The target was a bacterial O-acetyl-ADP-ribose deacetylase (Regulator of RNase III), a Macro domain protein.

Target sequence: MAIHYVVGDATSPIGSGSKVIAHICNNQGYWGKGFVMALSKKWPFIRDEYKKWYYNNNDTFKLGAVLALPVGENILVANIIGQEGIYKDKEGNPPIRYDELKTGLFYLTDLICAMRTNMPTSVHMPRIGCGLAGGEWKIVEPIIESTLCEAGIEVYVYDLK

Starting minibinder: MKRVVLVIELDKNGKAKIKDKNTGEEIEAKLDKNNEIKFKHKGEEIIVKLDKYSVTGYKKGDKKIVGALRQADPDDDDPKIILVYRQ

Predicted starting complex, target first:
Amino acid sequence: MAIHYVVGDATSPIGSGSKVIAHICNNQGYWGKGFVMALSKKWPFIRDEYKKWYYNNNDTFKLGAVLALPVGENILVANIIGQEGIYKDKEGNPPIRYDELKTGLFYLTDLICAMRTNMPTSVHMPRIGCGLAGGEWKIVEPIIESTLCEAGIEVYVYDLK
Amino acid sequence: MKRVVLVIELDKNGKAKIKDKNTGEEIEAKLDKNNEIKFKHKGEEIIVKLDKYSVTGYKKGDKKIVGALRQADPDDDDPKIILVYRQ
């Protein structure tokens, strides 16, 4: 399926049915700038759950991992660990890890397909990985197409204006 | 990439039914007093740890990835746990 581009706020996803809000997280427990702030303003417990995931030293908090949290109204927020820290490394590489974002989107695809009931599920996101994580949309867009879209999942990408 | 997708249905008595979505294999296990479900799948021991909103699972000796969803719909009598991991 194609990616649909929408002017709007991804924390208020459009359409009917079950909806997943997907976004990128770092692997170092930071939650202080970017899209995550809009999420936690609306649903403060998401930040608490991300922090618990990081601090409890469980084996699942790592690049490529996904934690999906129900926020009511048939909405899930998917936290995808797709960036290494929050700064460029010493070689100047941005924190995004494209392969691990791809891995996380595959896992999100599998989670959506396994939870299916009588309603279709759509995925809603900002330009994931292209803000503070330093990703290029020309690289991220094909990753979304080869994961979510290939599985027949409708994807909506939101720009504020 | 080889992904394993397990759907775990946990009843109110702590009985867990695990189905491999790829192979159709079914396994029975129990939730223990430490909020862990332990079972063997494809020769590997899997430990699934439960929390209110999160689920963890790993193979013994393998700390790589887990994608997890715990369905927390208050109207659901038999919550489903969906575990995704890489072989």

Every structure and outcome here is a computer prediction, with no laboratory measurement behind it.

The first candidate was Leu69Tyr, at a binder strand position that rested against the target's Leu76, Leu111 and Met115. Predicted binding was essentially unchanged, so the starting design remained the incumbent. Tyrosine kept those neighbors and reached target Ala68, while binder Ser54 lost touch with target Leu67. This hydrophobic patch seemed to accept a ring without rewarding it.

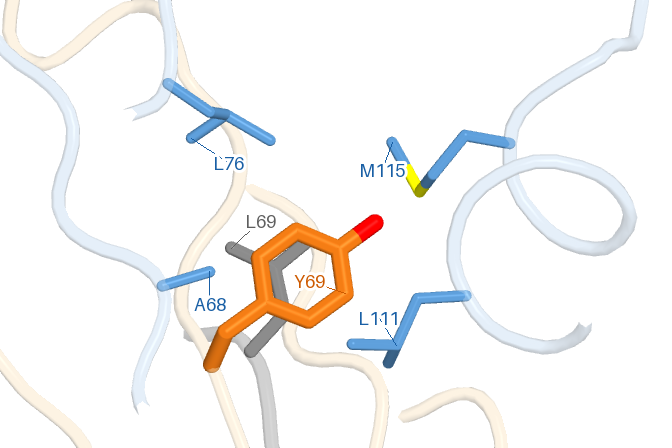
Leu69Tyr, with the old side chain in gray, the new one in orange, and target Ala68, Leu76, Leu111 and Met115 in blue. Dashes in these pictures mark polar contacts in a single prediction; the description keeps to bonds found in a majority of the models.

Arg3Val changed a residue on the binder's first strand that lay against Phe106 and Tyr107 of a target helix and formed a salt bridge with its Asp110. The mutation was predicted to diminish binding. No reliable pose emerged, but valine has neither arginine's reach nor its charge, which probably mattered.

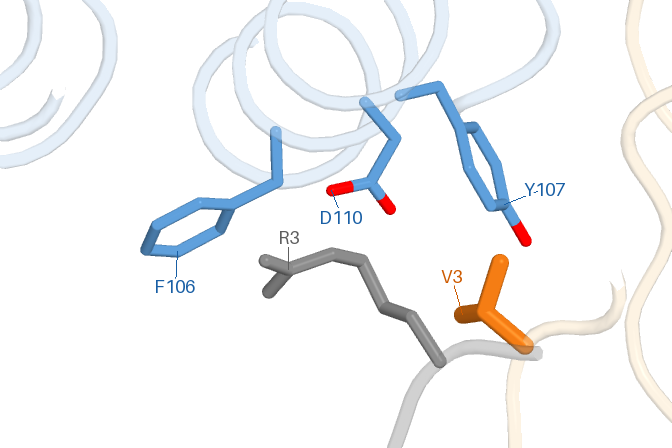
Arg3Val beside target Phe106, Tyr107 and Asp110.

Arg3Phe offered the same aromatic and acidic neighbors a ring in place of the arginine. Predicted binding diminished here too, and the binder's placement was uncertain. Bulk apparently could not substitute for a flexible, positive side chain near target Asp110.

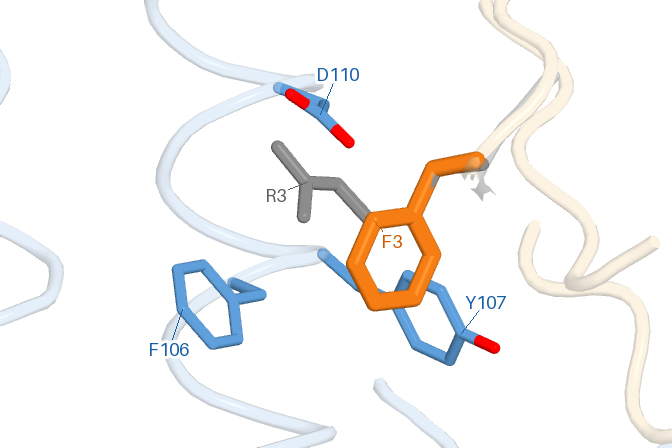
Arg3Phe, overlaid on the earlier pose, with target Phe106, Tyr107 and Asp110.

Tyr53Glu replaced a binder loop tyrosine that leaned on the target's Phe45, Glu49 and Pro70. It was predicted to diminish binding and yielded no trustworthy complex. Glutamate would give up the ring's flat packing surface and bring negative charge toward Glu49, and either could explain the loss.

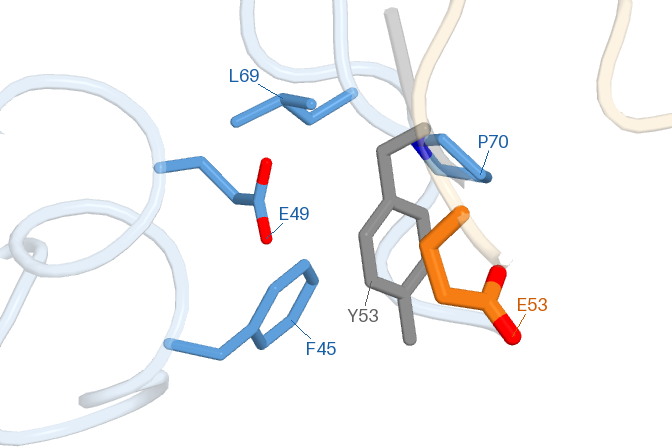
Tyr53Glu near target Phe45, Glu49, Leu69 and Pro70.

On the binder's eighth strand, Val84Tyr enlarged a residue nestled against target Tyr107, Asp110 and Leu111. The prediction was for diminished binding, without a dependable pose. A space that suited a compact valine may have been too tight for tyrosine.

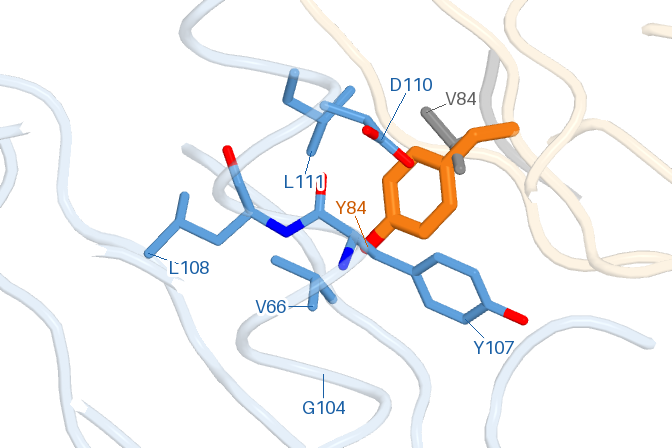
Val84Tyr, overlaid on the earlier pose, among target residues including Tyr107, Asp110 and Leu111.

Ile82Met altered the same strand where it met target Leu111, Ala114 and Met115. Though conservative, the swap was predicted to diminish binding. The new contacts were unclear, but isoleucine's branched shape may have fitted the patch, and supported the strand, better than flexible methionine.

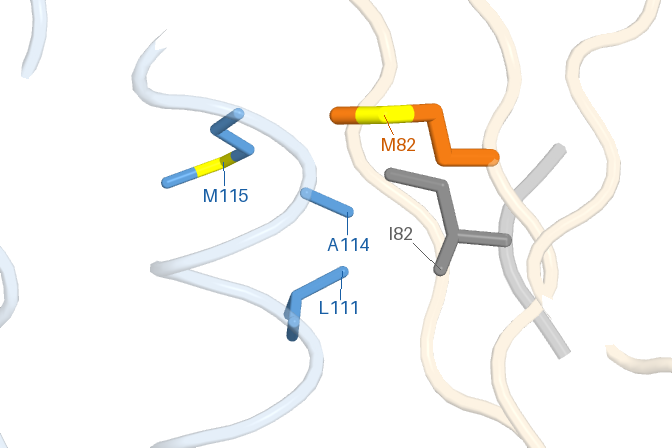
Ile82Met facing target Leu111, Ala114 and Met115.

Ala72Met lengthened a binder loop residue that only grazed target Pro70. This mutation was predicted to boost binding, and the candidate became the incumbent. Methionine merely brushed target Asn74, while binder Ser54 traded its contact with target Leu67 for a hydrogen bond to Glu49. The methionine's own contacts did not explain the gain.

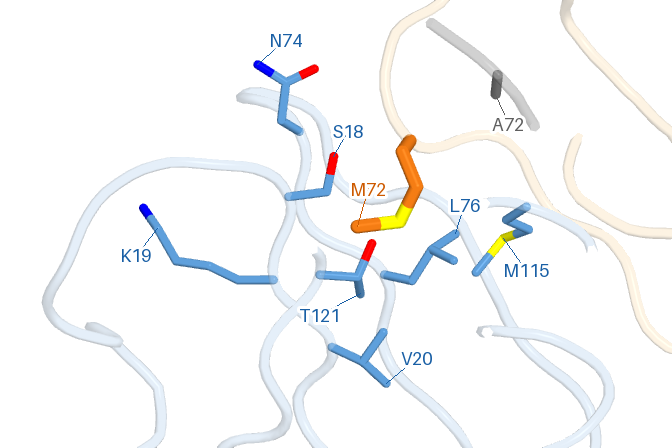
Ala72Met with surrounding target residues, including Asn74, Leu76 and Met115.

With Met72 in place, Ala68Phe put a ring on the binder's seventh strand, where alanine lightly touched target Val66 and Leu111. Binding was predicted to diminish, and the pose was left in doubt. This strand ran close to a target strand, so there was probably little room to fill.

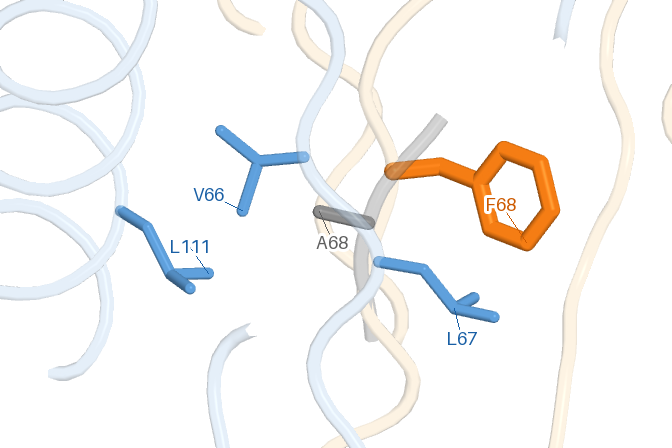
Ala68Phe next to target Val66, Leu67 and Leu111.

Arg3Glu reversed the charge of the binder residue that paired with target Asp110 and lay along Phe106 and Tyr107. It was predicted to diminish binding sharply, with no convincing pose. Repulsion from Asp110 probably added to the cost of losing the salt bridge, consistent with the milder setbacks from uncharged valine and phenylalanine.

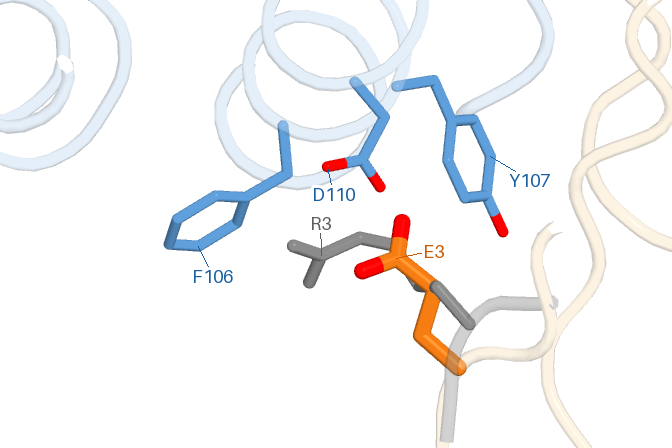
Arg3Glu opposite target Phe106, Tyr107 and Asp110.

Asp51Tyr removed a charge from the binder's fifth strand, where aspartate formed a salt bridge with target Lys52 but also sat near the like-charged Glu49. The result was a large predicted boost to binding and a new incumbent.

The tyrosine only skimmed target Asn56, but the binder shifted. Its Ser54 and Thr56 settled against target Leu67 and Thr60 respectively, and its Tyr58 hydrogen-bonded to Asp59. Meanwhile, binder Arg3 left Tyr107, Val5 left Asp110, and Ser54 lost its bond to Glu49. The gain plausibly came from relieved repulsion and the new seating more than from the ring's own contacts.

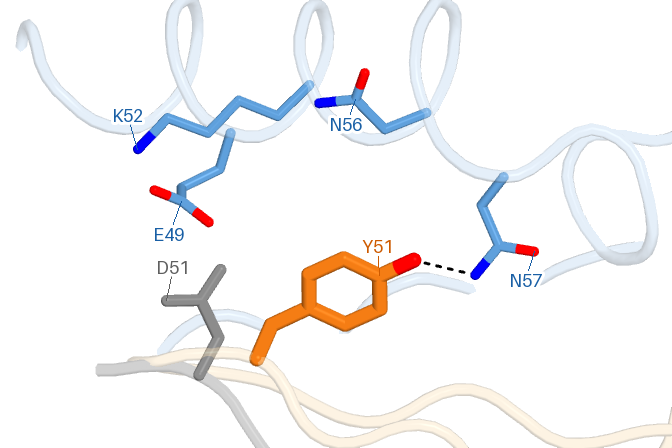
Asp51Tyr near target Glu49, Lys52, Asn56 and Asn57.

Ile65Gly stripped the side chain from a binder loop residue that touched target Thr60, Lys62, Gly64, Ala65 and Tyr107, and whose backbone hydrogen-bonded to that tyrosine. It was predicted to boost binding, and joined Met72 and Tyr51 in the incumbent.

Glycine kept the bond to Tyr107 and added a backbone-to-backbone hydrogen bond with target Leu63. Binder Met1 came to rest on target Thr103, Phe106 and Tyr107. In exchange, binder Tyr53 and Ser54 lost contact with Glu49 and Leu67, and binder Lys63 lost a salt bridge to Asp59. Glycine's small size and flexibility likely let the backbones approach each other.

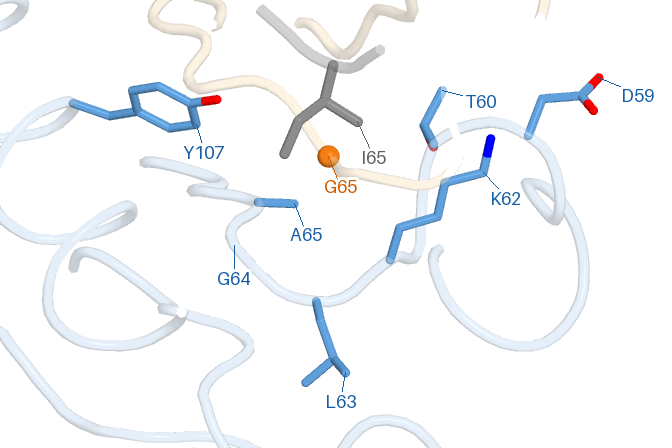
Ile65Gly beside target residues including Lys62, Leu63, Gly64, Ala65 and Tyr107.

Ala68Asp introduced a charge where the binder's backbone now hydrogen-bonded to that of target Val66. Predicted binding diminished greatly, and no firm pose was found. Burying an aspartate between paired strands would be costly, and together with the phenylalanine result, this suggested a need for something small and uncharged.

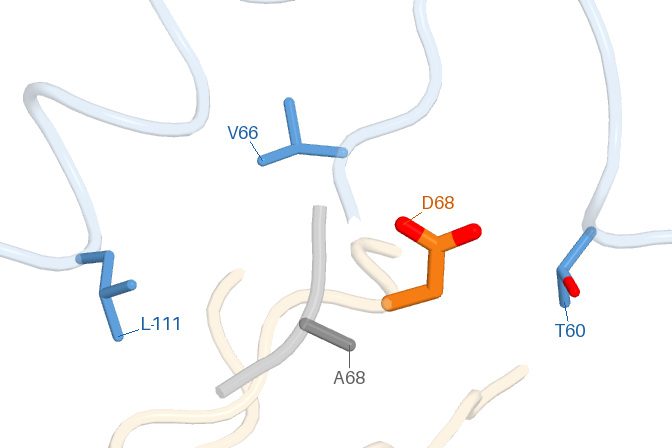
Ala68Asp with target Thr60, Val66 and Leu111.

Val5Glu changed a valine on the binder's first strand that, in the incumbent, sat against target Asp110. The mutation was predicted to diminish binding severely. The pose was unreliable, but as with Arg3Glu, placing an acid beside Asp110 was the likely problem.

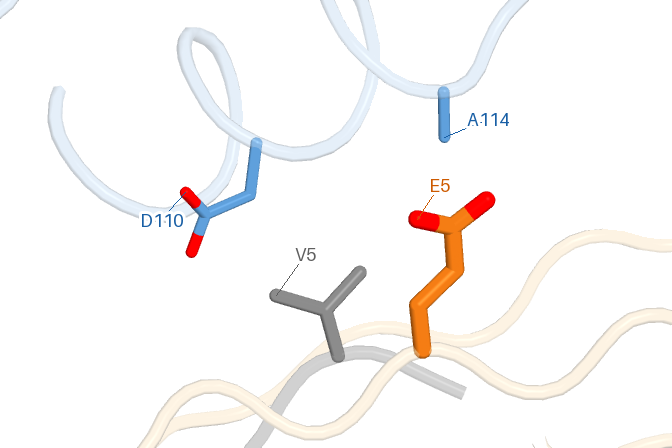
Val5Glu close to target Asp110 and Ala114.

Gly65Gln restored a side chain where the binder's backbone bonded to target Leu63 and Tyr107. The candidate showed steeply diminished predicted binding. Glutamine touched target Ala65 and Tyr107 and hydrogen-bonded to the backbone of target Val66, but glycine's backbone bonds were gone. Binder Met1 also left Thr103 and Tyr107, and Tyr53 left Pro70. New contacts with target Glu49 and Lys62 apparently could not replace the close backbone fit that glycine allowed.

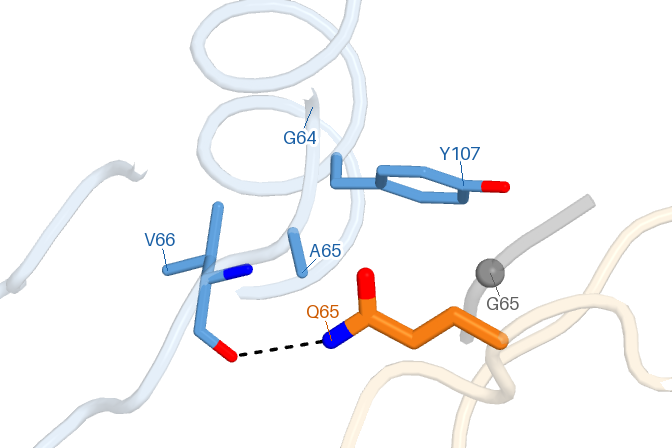
Gly65Gln alongside target Gly64, Ala65, Val66 and Tyr107.

Gly67Ala added a methyl group to the binder's seventh strand, where glycine made only glancing contact with target Val66, Tyr107 and Leu111. This was predicted to diminish binding. Alanine pressed more fully against those same residues, so the contacts alone gave no explanation. Perhaps even a methyl crowded the strand pairing.

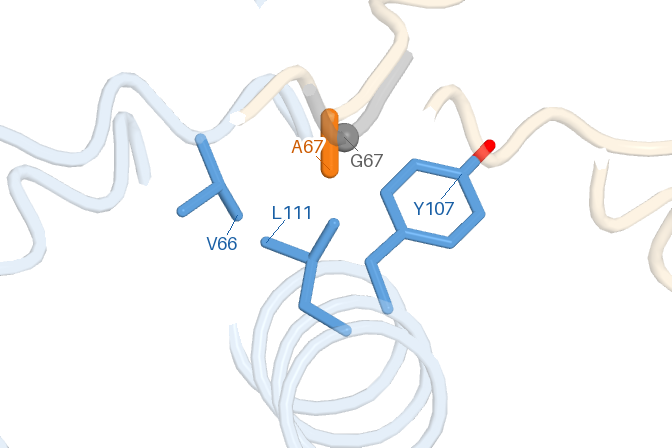
Gly67Ala among target Val66, Tyr107 and Leu111.

Farther along that strand, Gln71Arg replaced a glutamine that lay against target Met115 and Arg116 and hydrogen-bonded to the latter's backbone. Binding was predicted to diminish markedly, and the binder could not be placed with confidence. The new arginine may have both broken that bond and repelled Arg116.

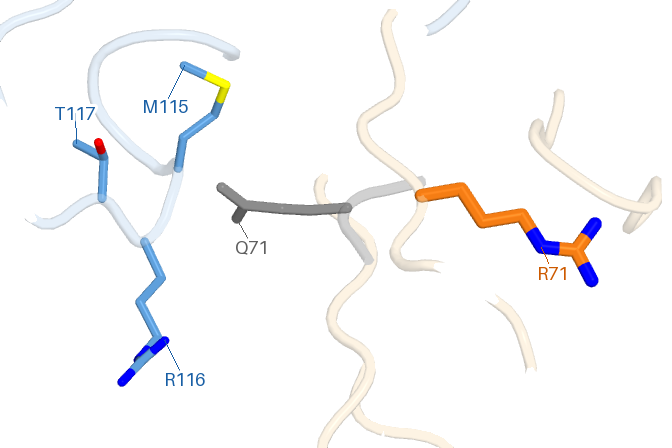
Gln71Arg, overlaid on the earlier pose, with target Met115, Arg116 and Thr117.

The best design carried Ala72Met + Asp51Tyr + Ile65Gly. It was predicted to bind far better than the starting minibinder, through a confidently modelled interface.

Final sequence: MKRVVLVIELDKNGKAKIKDKNTGEEIEAKLDKNNEIKFKHKGEEIIVKLYKYSVTGYKKGDKKGVGALRQMDPDDDDPKIILVYRQ

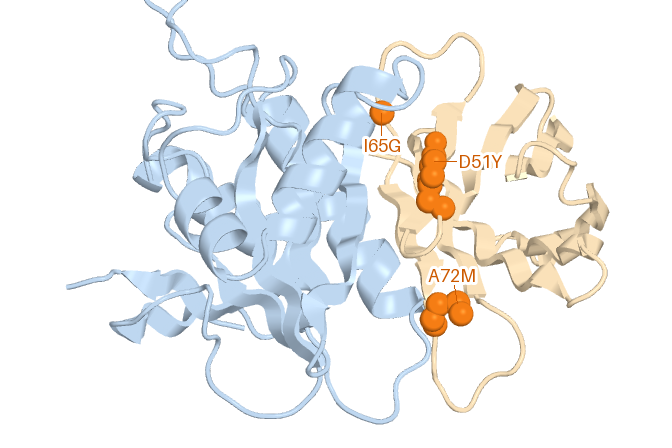
The final complex, with the target in pale blue, the binder in pale orange, and the side chains changed from the start as orange spheres.

Overall, the predictions favored a binder whose backbone ran close to the target's, with Gly65 bonding to target Leu63, and binder Val66 and Ala68 bonding to target Val66. Small residues suited this stretch: glycine at 65 and 67, and alanine at 68.

Against the target helix, they favored a long, positive Arg3 for Asp110 and compact, branched hydrophobic side chains at binder positions 5, 82 and 84, while 69 accepted leucine or tyrosine. Around the edges, they preferred aromatic Tyr53 against target Phe45 and Pro70, neutral Gln71 beside target Arg116, and tyrosine over aspartate at 51, where it ultimately hydrogen-bonded to target Asn57. Binder Met72 helped for reasons that stayed unclear.

The predictions argued against acids near target Asp110 or Glu49, arginine at binder position 71, a ring at 84, and added bulk or charge where the backbones met.